Fitting a nanobody to a bacterial DUF3126 protein

A surface that mixes oily side chains with charged ones poses an awkward chemical problem. A binder has to cover the nonpolar groups while compensating every charge and backbone group that it takes out of water. This site, on a bacterial DUF3126 domain-containing protein, is such a surface, with strand and helix residues lying among acidic side chains.

Target sequence: MNADEIKKLDNYFKTIFQNSALQVKARPKKDDSCEVYIRDEFLGIIYRDEDEDELSYNFSMAILDVDLEN

Starting nanobody: QVQLVESGGGLVQAGGSLRLSCAASGSFIHILAQGWYRQAPGKQRELVAVIKRIRRKKYADSVEGRSTISSDNAKNTVYLQLSSLKPEDTAVYYCNAYIPIDDGDPKAREYWGQGTQVTVSS

The predicted pose of the binder on its target:
């Protein structure tokens, strides 16, 4: 994924979640995905999904049972 | 793949202290949670302490106030400091870690170490 694409996704996440601490960062060795952080904490991965003329992006965040406990 | 290696176990007198280490190595994106469980002879494996995202921590009631979990992200290592040790703390201590699958699957995979023996003598 190129820098322009990463910047667009970064702006989108900050806007839709209303949180400037969210960051979308490139992956050095993967060009089909990027990483999402909040204040340097890893949240999940955005995968680029291109099927012919259809481009979309899917955000996947594993939520652990231990994350749901106090 | 991912490997977890525990160290720091051993024999210690009651009232003493130990520091357990769990180093993660291999090819992985990030560790979502890493912690310590223990199993005494004839008992079920139980949580001791876990460190989660946004540095949230949970301790079992049996070790609260006598244990501290901490991490060194640069070394992919988690530490468990145990103090005021009691004979009932004698167990095999296991490290585990939850790591996301890097293939579009929304699931994280759970990894376990081989365990390190802690023996507390009176």
């Amino acid at each position: 994924m190129n820098a322009d694409e990463i910047k667009k996704l970064d702006n989108y996440f900050k806007t839709i979640f209303q949180n400037s601490a969210l960051q979308v960062k490139a992956r050095p060795k993967k060009d089909d995905s990027c990483e999402v952080y909040i204040r340097d904490e890893f949240l999940g991965i955005i995968y680029r999904d291109e099927d012919e003329d259809e481009l979309s992006y899917n955000f996947s965040m594993a939520i652990l049972d231990v994350d749901l406990e106090n | 793949q991912v490997q977890l290696v525990e160290s720091g176990g051993g024999l210690v007198q009651a009232g003493g202290s130990l520091r357990l280490s769990c180093a993660a190595s291999g090819s992985f994106i990030h560790i979502l949670a890493q912690g310590w469980y223990r199993q005494a002879p004839g008992k079920q494996r139980e949580l001791v302490a876990v460190i989660k995202r946004i540095r949230r921590k949970k301790y079992a009631d049996s070790v609260e106030g006598r244990s501290t979990i901490s991490s060194d992200n640069a070394k992919n290592t988690v530490y468990l400091q145990l103090s005021s040790l009691k004979p009932e703390d004698t167990a095999v201590y296991y490290c585990n870690a939850y790591i996301p699958i890097d293939d579009g699957d929304p699931k994280a995979r759970e990894y376990w170490g081989q365990g390190t023996q802690v023996t507390v003598s009176s």

Residues are numbered sequentially along each chain, not by an antibody scheme. All structures here are models, and every effect on binding is a computed judgment of the interface, not a measurement.

In the starting model, the nanobody's CDR1 loop lays I29, H30 and L32 against target F42. CDR2 directs the basic residues K52, R53, R56 and K58 toward the target's acidic C-terminal end, and CDR3 reaches target R27, Y47 and L64. This design serves as the current lead until a variant outranks it. All replacements are in the nanobody.

The variant L32S+R56N+D105H is predicted to bind far worse than the current lead. In the lead, L32 rests against target F42 and L64, R56 hydrogen-bonds to the backbone of target D67 and E69, and D105 only grazes target S60. Serine offers little nonpolar surface, and asparagine lacks arginine's reach and charge. Either could matter, but the variant yields no reliable bound structure, and the three effects cannot be separated.

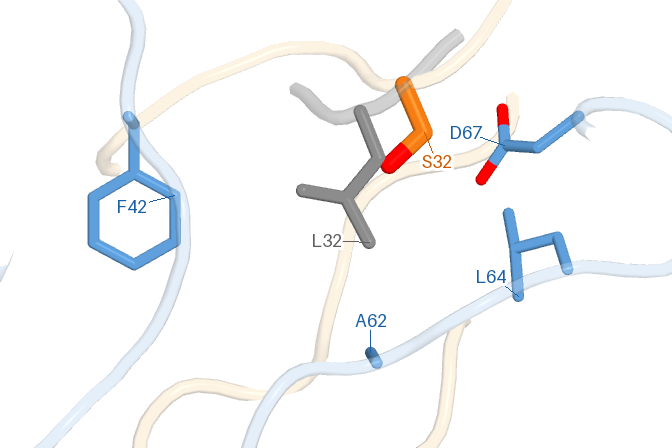
Close-up of L32S with the old side chain in gray, the new one in orange, and target F42, A62, L64 and D67 in blue. These views use one predicted model apiece and draw its polar contacts as dashes; a bond that most other predictions lack is treated as absent in the text.

A108P, in CDR3, is predicted to be tolerated. The alanine makes only glancing contact with target A62 and L64, whereas the proline ring packs against target A62. That small nonpolar contact brings no evident advantage, and the lead keeps its alanine.

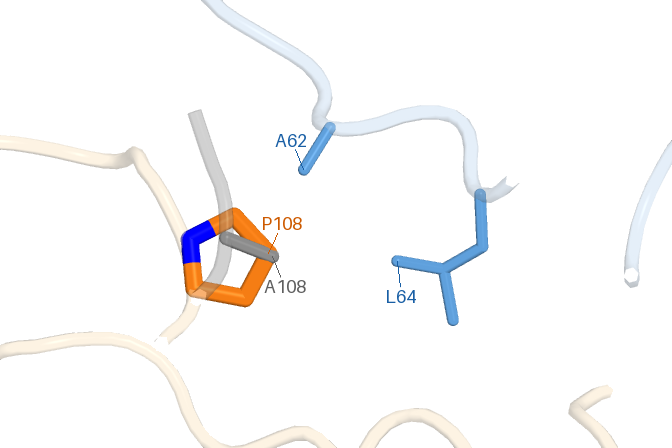
Close-up of A108P with target A62 and L64.

H30Y+R56Y+K58H ranks far worse. In the lead, H30 hydrogen-bonds to target E35 and Y37 and lies against target Y37 and F42, while K58 forms a salt bridge with target E69. The variant enlarges the ring at 30 and, by also replacing R56, removes two dependable positive charges from CDR2. Weaker attraction to the acidic terminus is a plausible cause, though no trustworthy docked model is available to check it.

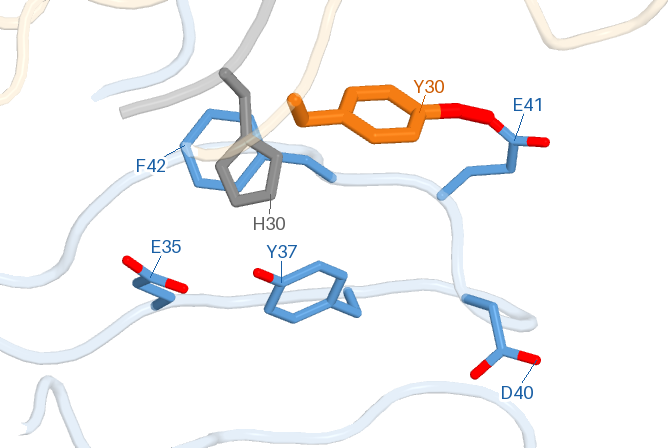
Close-up of H30Y with target E35, Y37, D40, E41 and F42.

G104E ranks about level with the current lead. The glycine's backbone hydrogen bond to target Y47 disappears, and the new carboxylate sits near the like charge of target D32. Both changes look unfavorable, so the contacts do not explain the neutral result. The glutamate is not retained.

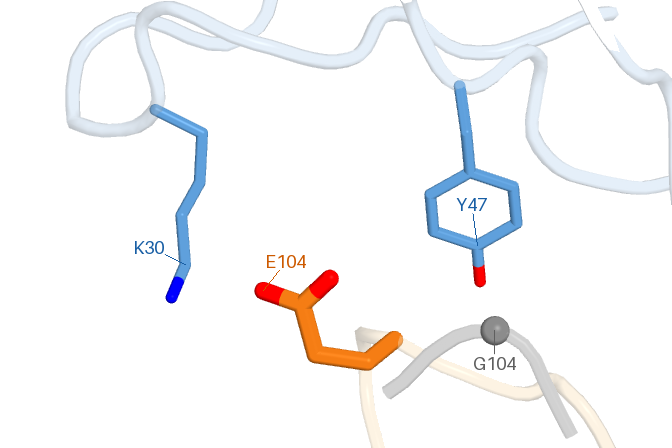
Close-up of G104E with target K30 and Y47.

Y98H is predicted to leave binding essentially unchanged. Histidine packs against target L64 just as tyrosine does, which suggests that this CDR3 position needs some surface to offer the leucine but not specifically a phenol ring. The lead stays as it is.

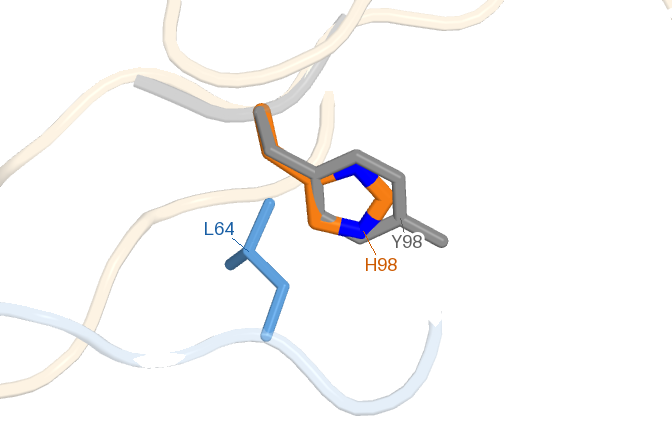
Close-up of Y98H with target L64.

P106G is predicted to bind better and becomes the current lead. Proline and glycine alike merely brush target S60 and A62, and the contacts that change lie elsewhere: nanobody D102 gains a hydrogen bond to target Y47, while H30 stops packing against target Y37. Proline restricts the backbone and glycine frees it, so the likely benefit is that CDR3 can settle into a better fit.

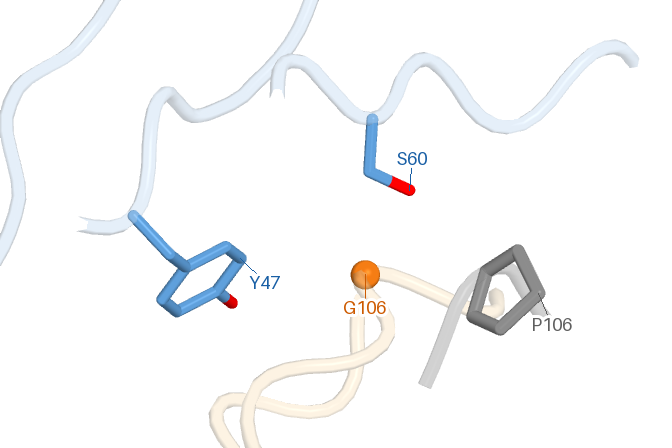
Close-up of P106G with target Y47 and S60.

With R53Q, the nanobody is predicted to bind more weakly. The CDR2 arginine hydrogen-bonds to the backbone of target F42, L43 and A62, packs against target M61 and D67, and forms a salt bridge with that aspartate. The shorter, neutral glutamine keeps only the bond to target F42 and lies against target E41 and F42. Its neighbors shift too, with K52 and R56 finding new salt bridges to target D67 and E41, respectively, while K52, I54 and R56 lose hydrogen bonds. Arginine's length and many donors apparently let it tie separate target segments together in a way those salt bridges cannot replace, and it stays in the lead.

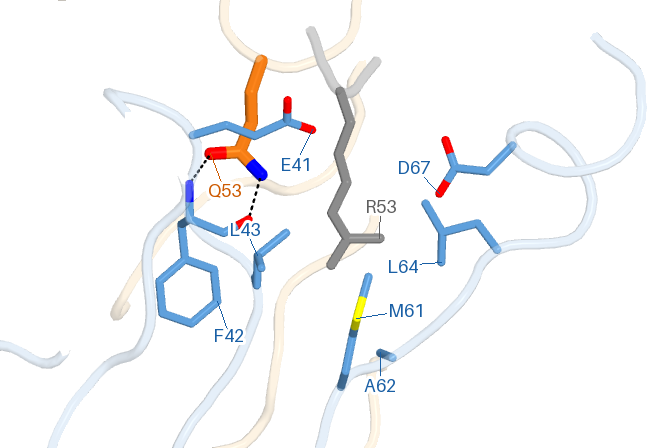
Close-up of R53Q with target E41, F42, L43, M61, A62, L64 and D67.

I54F is predicted to be advantageous and is carried forward. Phenylalanine preserves the backbone hydrogen bond from this CDR2 position to target E41 and adds packing against target I38, E41 and L43. Over in CDR3, the backbone of G104 now bonds to target Y47 and S60. A broad ring suits this partly nonpolar patch, but the gain may owe as much to how the whole nanobody is seated as to the ring's own contacts.

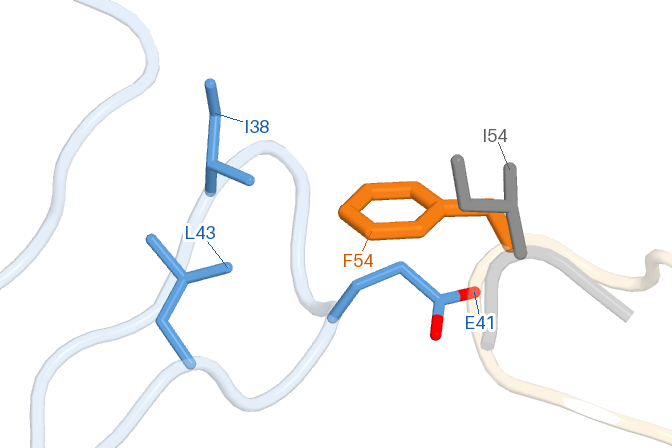
Close-up of I54F with target I38, E41 and L43.

R56K+Y98R+G104L is predicted to bind more tightly, and the new lead inherits all three replacements. R98 still packs against target L64 and adds a salt bridge to target D65, as befits a side chain with a hydrocarbon stem and a charged tip. Neither K56 nor L104 keeps a stable contact, so the old bonds from R56 to target D67 and E69, and from G104 to target Y47 and S60, are lost. The backbones of D105 and G106 take over at target S60 and Y47, respectively, and F54 loses its packing with target L43. The new salt bridge is an attractive explanation, but no variant isolates it.

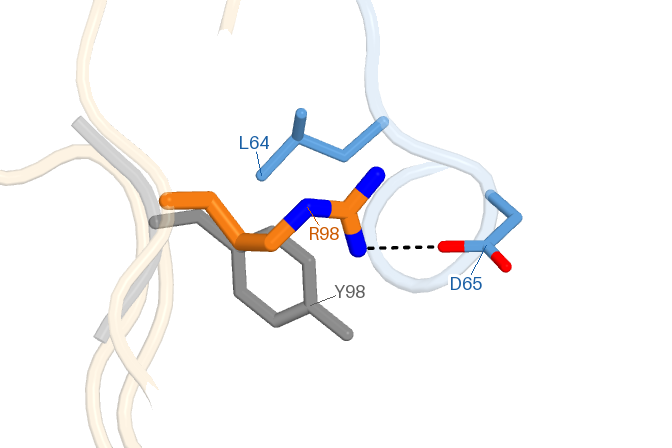
Close-up of Y98R with target L64 and D65.

K52L+D105E+G106P ranks far below the current lead. Leucine keeps the packing of K52 against target V66 but cannot reproduce its hydrogen bonds to the backbone of target V66 and E69. In CDR3, E105 and P106 lose the backbone bonds to target S60 and Y47. Nanobody D103 and L104 pick up contacts with target Y47 instead, and I29 leaves target R27. Restoring proline reverses an earlier gain and may again constrain the loop, although this variant alone cannot apportion the loss.

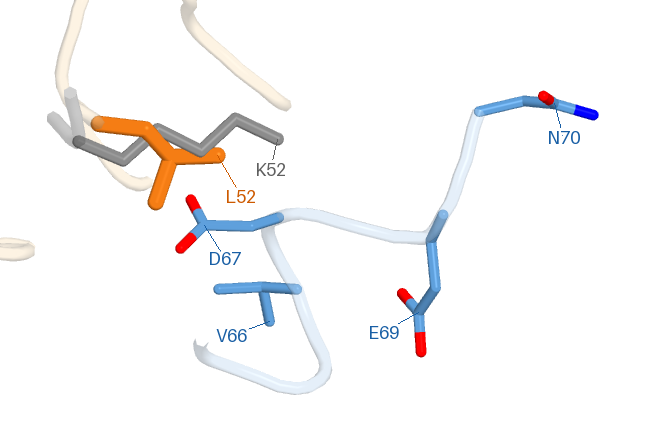
Close-up of K52L with target V66, D67, E69 and N70.

A33G+F54S+G106D is predicted to be severely damaging, and no dependable complex emerges. In the lead, A33 has only marginal contact with target L64 and V66, F54 covers target I38 and E41, and the G106 backbone bonds to target Y47. Serine gives up the nonpolar bulk at 54, aspartate adds a charge and limits backbone freedom at 106, and glycine may loosen CDR1. Any of these could contribute.

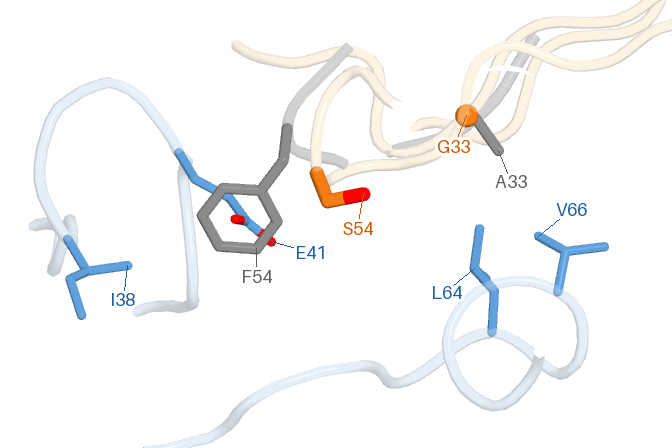
Close-up of F54S and A33G with target I38, E41, L64 and V66.

K52L on its own is predicted to be tolerated. Leucine again packs against target V66, and now nanobody K58 supplies the hydrogen bonds to the backbone of target V66 and E69, while F54 regains contact with target L43. The lead keeps K52, but a nearby lysine can apparently cover its polar role. The earlier collapse of K52L+D105E+G106P therefore points to the CDR3 replacements, alone or in combination with the leucine.

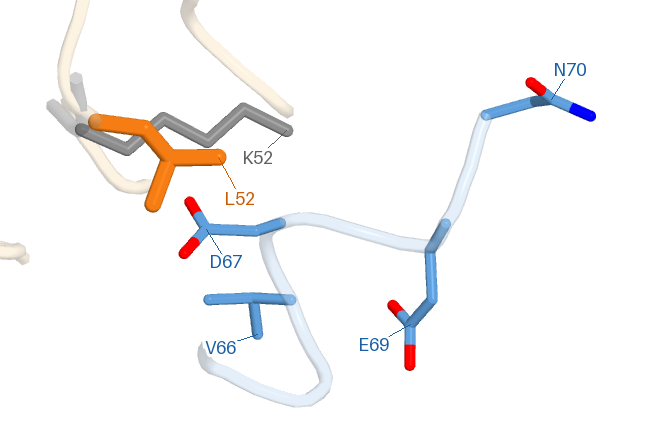
Close-up of K52L with target V66, D67, E69 and N70.

For L32K+R53K+F54L, predicted binding is far weaker, and the model cannot place the nanobody with confidence. Lysine at 32 puts a charge where leucine covers target F42 and L64. Lysine at 53 keeps the charge that pairs with target D67 but lacks the broad guanidinium group that bonds to the target backbone. Leucine at 54 offers target I38 and E41 a smaller surface. Each effect is an inference from the lead's structure.

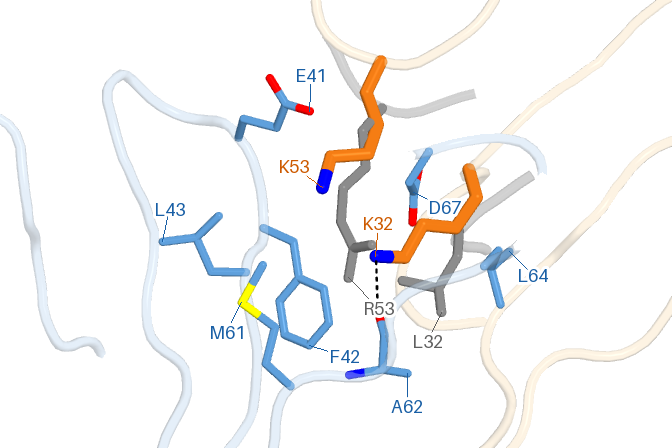
Close-up of R53K and L32K with target E41, F42, L43, M61, A62, L64 and D67.

L32N+K52D+G106F also ranks far worse, with no credible bound arrangement. Asparagine is a polar substitute for the leucine on target F42 and L64. Aspartate reverses the charge at 52 beside the acidic terminus, a harsher change than the neutral leucine, and phenylalanine may crowd the place where the G106 backbone meets target Y47. Every variant that puts a polar residue at 32 fares badly, but each carries other replacements too.

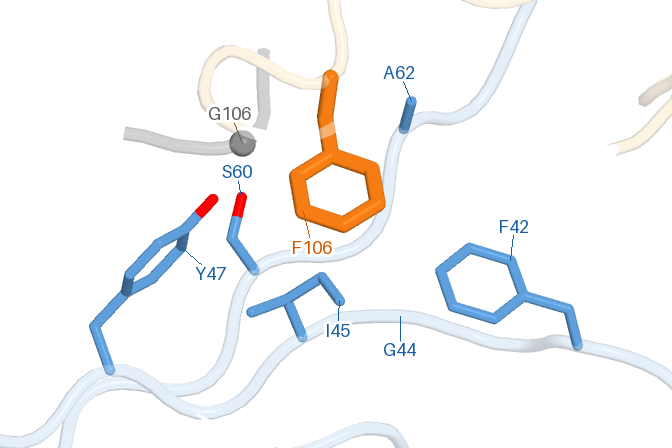
Close-up of G106F with target F42, G44, I45, Y47, S60 and A62.

K52A+R53W+F54G is predicted to bind much more weakly and likewise gives no reliable complex. Alanine shortens the side chain lying on target V66, tryptophan can neither pair with target D67 nor match arginine's hydrogen bonding, and glycine leaves nothing to cover target I38. The loss probably reflects the removal of much of CDR2's binding surface at once.

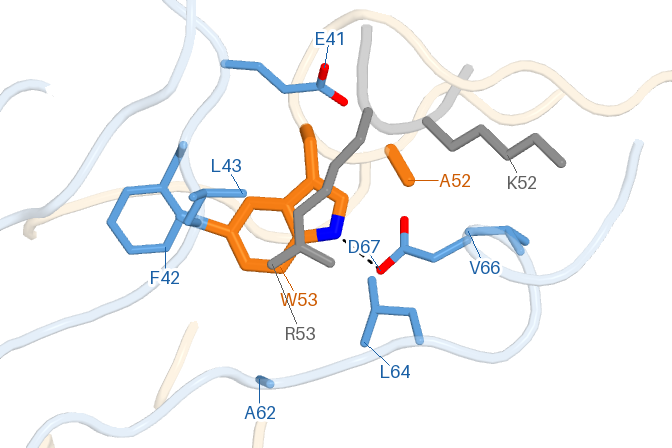
Close-up of R53W and K52A with target E41, F42, L43, A62, L64, V66 and D67.

F54L alone ranks about the same as the current lead, which keeps its phenylalanine. Leucine retains the backbone hydrogen bond and packing with target E41 but loses target I38, while R53 gains packing against target D67. An aromatic ring is thus not required in this background. The result also shifts suspicion in L32K+R53K+F54L toward the two lysines.

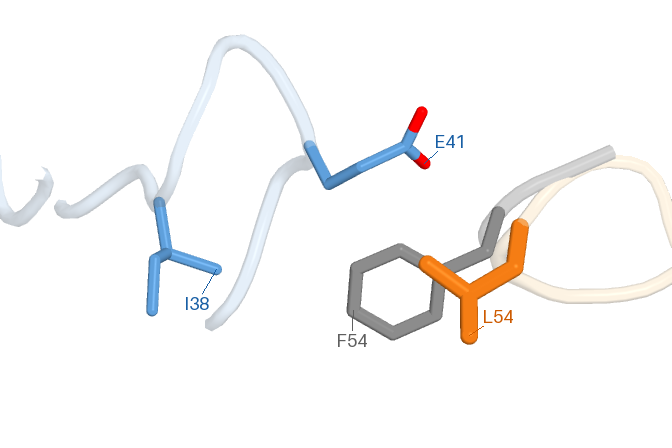
Close-up of F54L with target I38 and E41.

The best design overall carries I54F+R56K+Y98R+G104L+P106G. It is predicted to bind far better than the starting nanobody, although its modelled interface is only moderately confident.

Final nanobody: QVQLVESGGGLVQAGGSLRLSCAASGSFIHILAQGWYRQAPGKQRELVAVIKRFRKKKYADSVEGRSTISSDNAKNTVYLQLSSLKPEDTAVYYCNARIPIDDLDGKAREYWGQGTQVTVSS

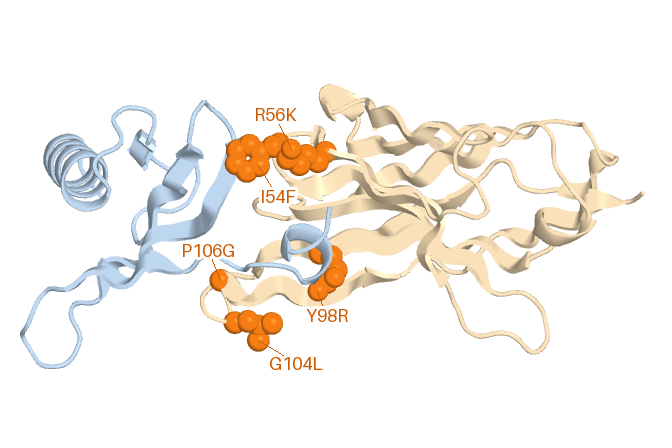
The whole final complex, with the target in pale blue, the nanobody in pale orange, and side chains that differ from the start as orange spheres.

The predictions favor a binder that covers this target's nonpolar residues and meets their acidic neighbors with long basic side chains. Nanobody I29, H30, L32 and P100 cover target F42, with I29 and P100 also reaching target I45, and L32 reaching target L64. Arginine at 53 has direct support, linking the target backbone to target D67. Position 54 suits a large hydrophobic residue, either phenylalanine or leucine. Position 52 needs no charge if it can still pack against target V66, and position 98 accepts several side chains on target L64, with arginine also reaching target D65.

In CDR3, the models favor glycine at 106, backbone bonds to target Y47 and S60, and D102 paired with target R27 and K30. The clearest things to avoid are glutamine at 53 and proline at 106. On the weaker evidence of combined replacements, the predictions also disfavor polar residues at 32, very small ones at 54, bulky or charged ones at 106, and stripping several positive charges from CDR2.